The target is a CBS domain protein from Cocleimonas.

Target sequence: MKTINQILDVKGNQVYVTTPETCVIDAVKEMAKMKCGALIVLQESDIVGVITEQDFTRRVLLNDLDTNKTKVGEVMSSEVAVIEPQKTVSEGMAIMTDKRIRHLPVIDSNNDLIGIISIGDLVKEVIAEQETIIGQLEQYIHS

Starting nanobody, numbered sequentially along its chain: QVQLVESGGGLVQPGRSLRLSCAASGYTISNRALAWYRQAPGKQRELVASIYVSGGATYADSVKGRFTISRDNGKNTVYLQMNSLKPEDTAVYYCNVMGTHYWGQGTQVTVSS

In silico complex, binder last:
């Protein structure tokens, strides 16, 4: 079973962040430019939330909020869980399911932010592992 | 050992410019967002400017149009160009790798006649 750190090695270690005082339009522009679906919201060195494209659609666009005046802190998901890089894919999925969240900031033993993973990242790994196992079983049966 | 070292502060008259530098060692900044903070005596530390991995930047309202944050990943350094300085800009300026506990020791900027 792969670890979170192994997923980051494949996915990349770029950390996409914003602040609670950032206008939501600027946060969405950053997501678009970096082709990512979420930003980690930081207040000083503390993780205070996550904002996603889904949050923008549901909390800003569908409520007709002014994207130039609405701040990230007003619409972000403030219930944040984190994960350490040595944890497994299964442990990550368990946290996301238990907390009903779709993204986990990854922090190291120094409490430093080193990445973000999504439920999609974990599911992709589970599928890839299952395809490998199936391929190995098929090869064994046909030998 | 990770180290952030700010430089370029000093005493200047209102309307003048300064360029702050923050050189990192023991840490590669190319995949990280960087920020400048400032703290005036008796006030809370406040975010002045951020620069993202994308190259996008954000600014506090009080410095928009006057300050420019930039970075040189080859020199592992982040900069703050401060133009049209005002007495209200007087503070100790700190750089930070966003999302980490890596802070510089700060550089003093004093704007007075």

Every structure and binding outcome here is a computational prediction, and nothing has been measured.

## Trial 1: G56W

G56W improves predicted engagement relative to the starting design. The glycine, in the binder's CDR2, has no consistent contact, while tryptophan lies against the target's T22 and the helix residues D26 and E30. Its broad ring likely covers surface that glycine leaves bare, though contacts elsewhere also shift, including new hydrogen bonds to the target's S45. W56 joins the running best.

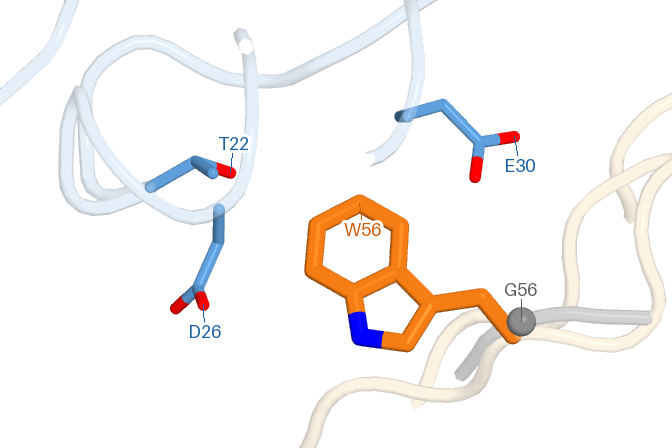
G56W beside the target's T22, D26 and E30, with the old side chain in gray, the new one in orange and target residues in blue. Only one of the repeated predictions is pictured each time, with dashes for its possible hydrogen bonds; only those that persist from model to model count as bonds in the text.

## Trial 2: A33G/S54G

Judged against the running best, A33G/S54G reduces predicted binding. The binder's A33, in CDR1, only grazes the target's V17, and glycine loses that touch. In CDR2, S54 hydrogen-bonds to the target's E30 and rests against K33 and M34, whereas glycine keeps only a backbone bond to K33. Losing the hydroxyl is a plausible cost, but either change could be responsible, and neither is kept.

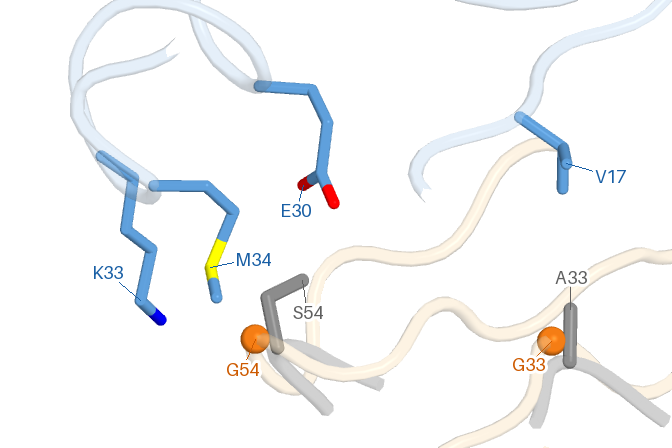
A33G/S54G with the target's V17, E30, K33 and M34.

## Trial 3: Y52F

The Y52F variant is predicted to bind less well. In CDR2, phenylalanine keeps tyrosine's contact with the target's V17 and adds T18, but the binder's W56 loses T22 and E30. The missing hydroxyl has no identified bonding partner, so any role it plays may be indirect. Y52 stays.

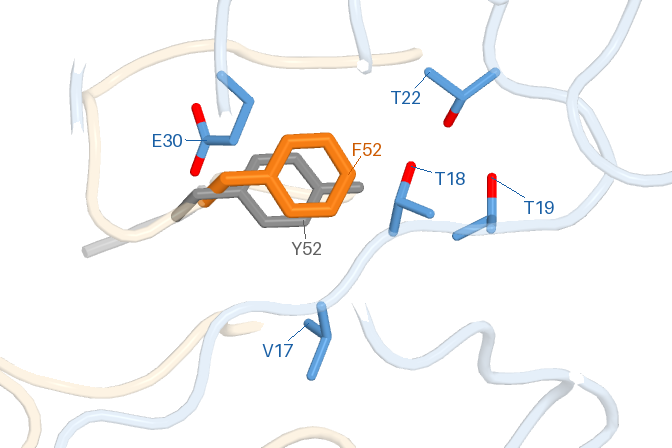
Y52F with the target's V17, T18, T19, T22 and E30.

## Trial 4: V53L/T58N

The V53L/T58N variant is expected to bind more strongly than the running best. Both changes are in CDR2. Valine touches only the target's M34, while the longer leucine also reaches Q14 and Y16 and forms a backbone hydrogen bond to E30. The binder's N31 gains a backbone bond to the target's V15 as well.

N58 just brushes the target's T22, where threonine has no regular partner. Leucine looks like the larger contributor, but this trial cannot separate the two. Both are carried forward.

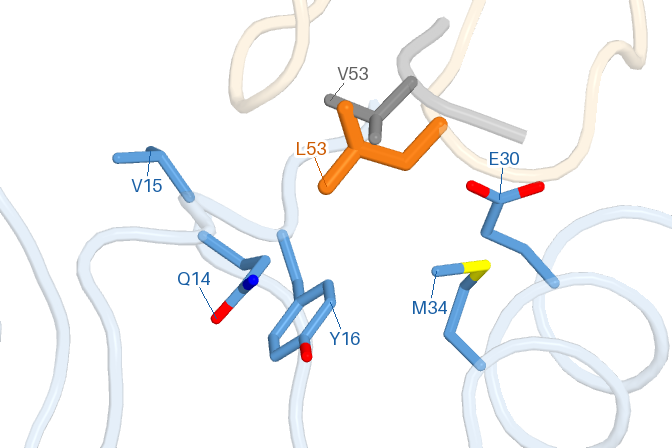
V53L with the target's Q14, V15, Y16, E30 and M34.

## Trial 5: L53S

L53S sharply weakens predicted affinity. Serine hydrogen-bonds to the target's Q14 but gives up leucine's packing and its backbone bond to E30. The binder's N31 also loses its hold on N13 and V15. A small polar group apparently cannot replace a hydrophobic side chain spanning the target's Y16 and M34, so L53 remains.

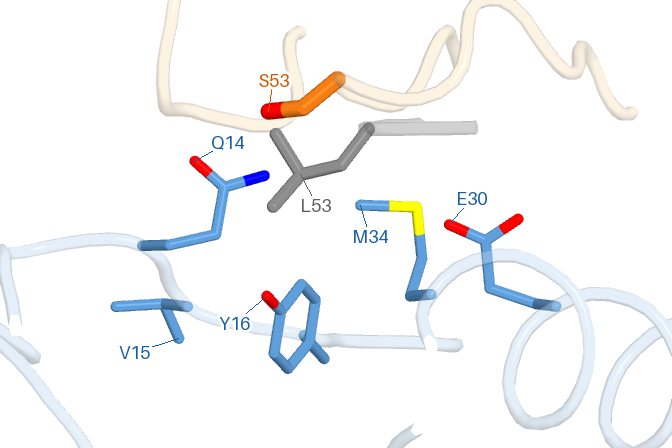
L53S with the target's Q14, V15, Y16, E30 and M34.

## Trial 6: H101R

H101R seems to leave predicted affinity intact. In CDR3, histidine sits against the target's N110 and D112, bonding to D112 through both backbone and side chain. Arginine keeps the backbone bond and the N110 contact, and forms a salt bridge with D112. That may be an even trade, since charges near solvent pay to shed their water. The running best keeps H101.

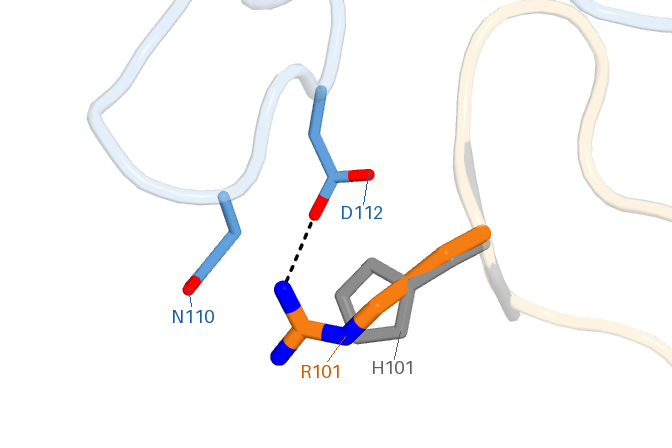
H101R with the target's N110 and D112.

## Trial 7: N31A

With N31A, modelled engagement is comparable to the running best. Alanine at this CDR1 position loses asparagine's hydrogen bond to the target's Q14, but still touches N13 and Q14 and keeps the backbone-to-backbone bond with V15. The side-chain amide therefore appears dispensable. With nothing gained, N31 stays.

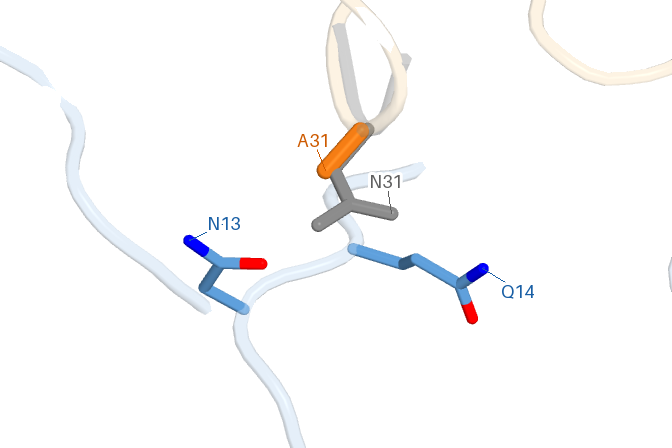
N31A with the target's N13 and Q14.

## Trial 8: G99Y

The predicted effect of G99Y on binding is a large reduction. G99, in CDR3, forms a backbone-to-backbone hydrogen bond with the target's L113. With tyrosine, the binder cannot be placed reliably, so there are no new contacts to interpret. The close approach may leave no room for a ring, or the loop may need glycine's flexibility. G99 is retained.

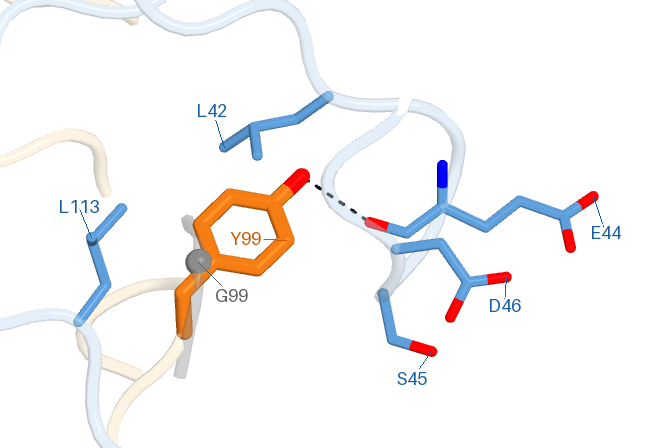
G99Y with the target's L42, E44, S45, D46 and L113.

## Trial 9: S54T

The S54T variant is predicted to bind about as well as the running best. Threonine preserves serine's side-chain hydrogen bond to the target's E30 and its contacts with K33 and M34. The position's backbone bonds disappear and the binder's N31 loses contacts, while packing against E30 increases. Either small hydroxyl side chain seems to suit this spot, and S54 stays.

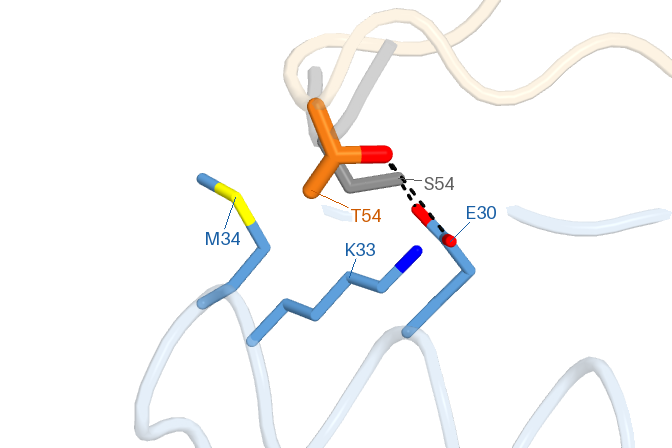
S54T with the target's E30, K33 and M34.

## Trial 10: Y52K

The Y52K variant is expected to show weaker binding than the running best. Lysine leaves the target's V17 for T18 and E30, without forming a salt bridge to that glutamate. Next door, the binder's L53 loses its M34 contact and its bond to E30. As with phenylalanine, neighboring contacts suffer, suggesting that tyrosine helps seat CDR2. Y52 is kept.

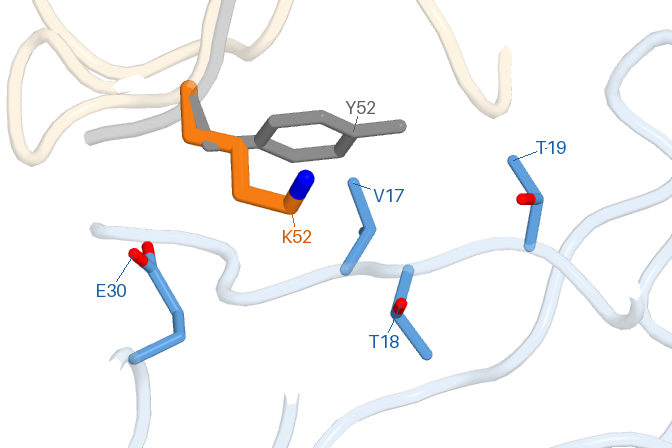
Y52K with the target's V17, T18, T19 and E30.

## Trial 11: W56P

W56P greatly lowers predicted affinity. Tryptophan covers the target's T22 and D26, whereas proline makes only a glancing contact with E30. The binder's Y52 picks up a hydrogen bond to T22, which evidently does not compensate. As in trial 1, the large ring appears valuable, though proline may also strain the loop. W56 remains.

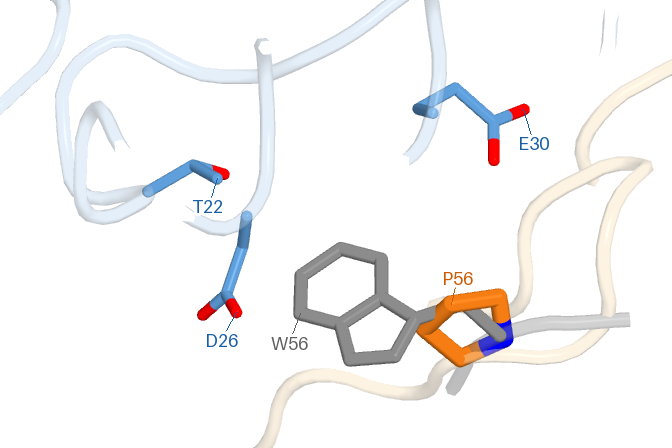
W56P with the target's T22, D26 and E30.

## Trial 12: L53P

L53P appears to diminish affinity in the prediction. Proline only skims the target's Q14 and M34, and loses both the Y16 contact and the backbone bond to E30. The binder's N31 again loses its bond to V15. Proline and serine both lack leucine's reach, which probably explains why both fall short. L53 stays.

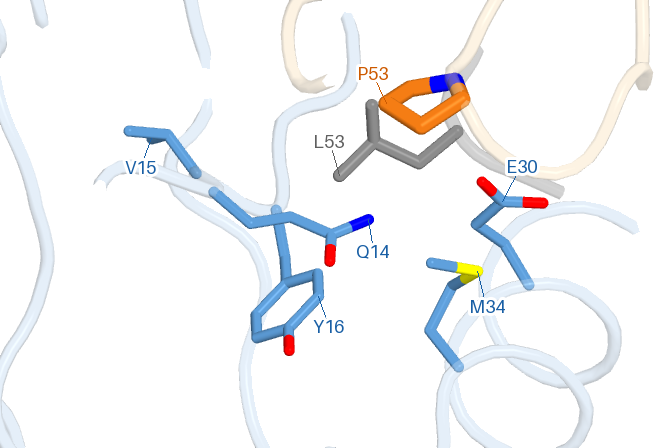
L53P with the target's Q14, V15, Y16, E30 and M34.

## Trial 13: R32Y

R32Y improves modelled engagement over the running best. At this CDR1 position, both side chains lie against the target's V15 and hydrogen-bond to the backbone of L113, so their own contacts do not explain the gain. A stiffer, uncharged ring may do the same job at less cost. Elsewhere, the binder's M98 gains contact with the target's V17 and W103 bonds to S45, while N31 loses its bond to Q14. Y32 is carried forward.

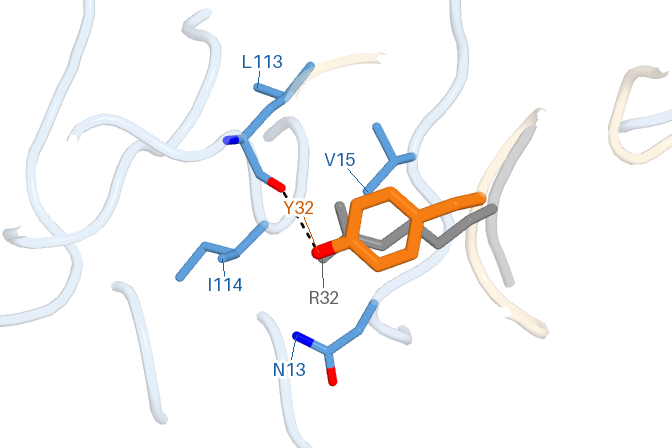
R32Y with the target's N13, V15, L113 and I114.

## Trial 14: Y32L/Y52L

Against the running best, Y32L/Y52L brings a steep drop in predicted binding. L32 has no lasting target contact, losing both V15 and the bond to L113, which a leucine side chain cannot make. L52 still touches the target's V17 and adds T18. The loss at position 32 is more visible, but other replacements for Y52 also fare worse, so both changes may contribute. Both tyrosines stay.

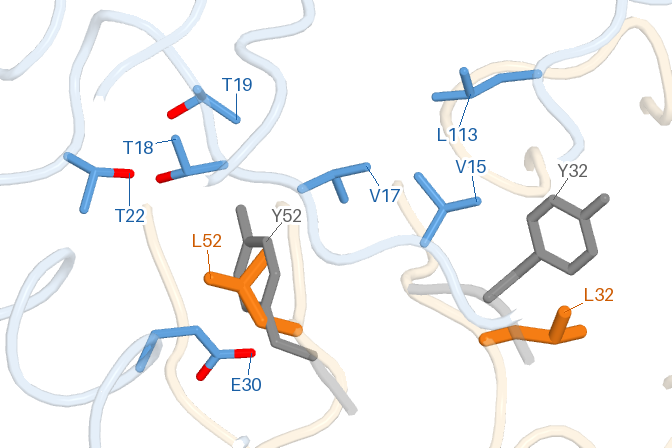
Y32L/Y52L with the target's V15, V17, T18, T19, T22, E30 and L113.

## Trial 15: S54Y/Y102R

The S54Y/Y102R variant is predicted to bind more weakly. Y54 still meets the target's K33 and M34 but loses serine's hydrogen bonds to E30, and the binder's L53 and W56 lose contacts too. In CDR3, Y102 lightly touches the target's D112, while arginine finds no stable partner. A bulky ring at 54 may unsettle CDR2, though the two effects cannot be separated. Neither change is kept.

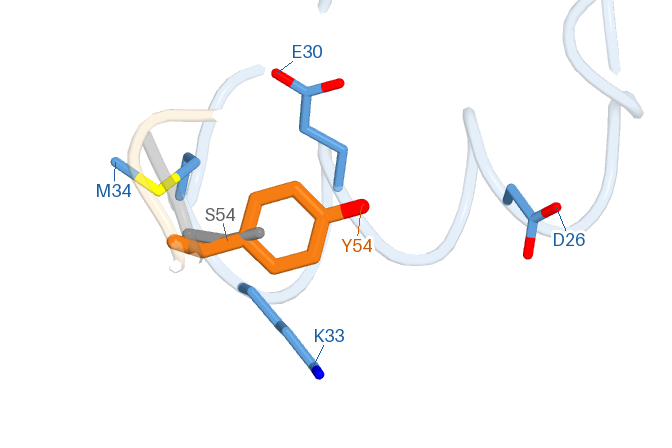
S54Y with the target's D26, E30, K33 and M34.

## What this target wants

The best design overall comes from trial 13 and carries R32Y/V53L/G56W/T58N. It is predicted to bind far better than the start, with a confidently modelled interface.

Final sequence: QVQLVESGGGLVQPGRSLRLSCAASGYTISNYALAWYRQAPGKQRELVASIYLSGWANYADSVKGRFTISRDNGKNTVYLQMNSLKPEDTAVYYCNVMGTHYWGQGTQVTVSS

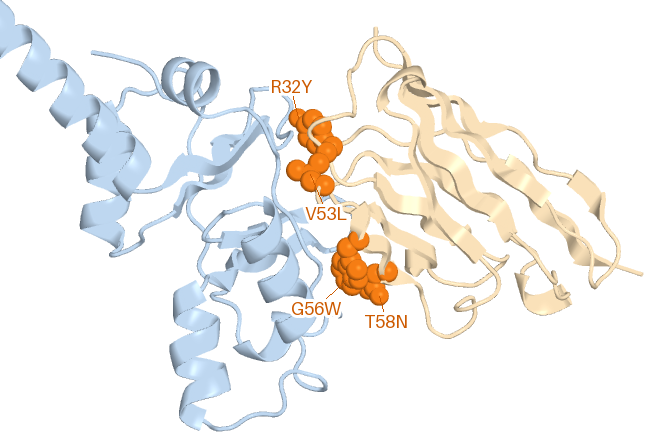
The final complex, with the target in pale blue, the binder in pale orange and side chains that differ from the start as orange spheres.

In CDR2, the predictions favor a large aromatic side chain at 56 over the target's T22 and D26, and leucine at 53 spanning Q14, Y16 and M34. Position 54 suits serine or threonine, whose hydroxyl bonds to the target's E30. Position 52 prefers tyrosine against V17, even over phenylalanine. The value of N58 is never tested alone.

In CDR1, they favor tyrosine at 32, able both to cover the target's V15 and to bond to the backbone of L113. Position 31 accepts asparagine or alanine, with its backbone bonding to V15.

In CDR3, they favor glycine at 99, close against the target's L113, and accept histidine or arginine at 101 beside D112. The binder's M98 on V17 and L42, T100 at S45 and D112, and framework residues Y37 and W103 on E44 complete the interface, though none is varied here.

The predictions argue against bulk at 99, proline at 53 or 56, a small polar residue at 53 and lysine at 52. With less certainty, since these come in pairs of changes, they also discourage removing the hydrogen-bonding side chains at 32 and 54 or putting a large ring at 54.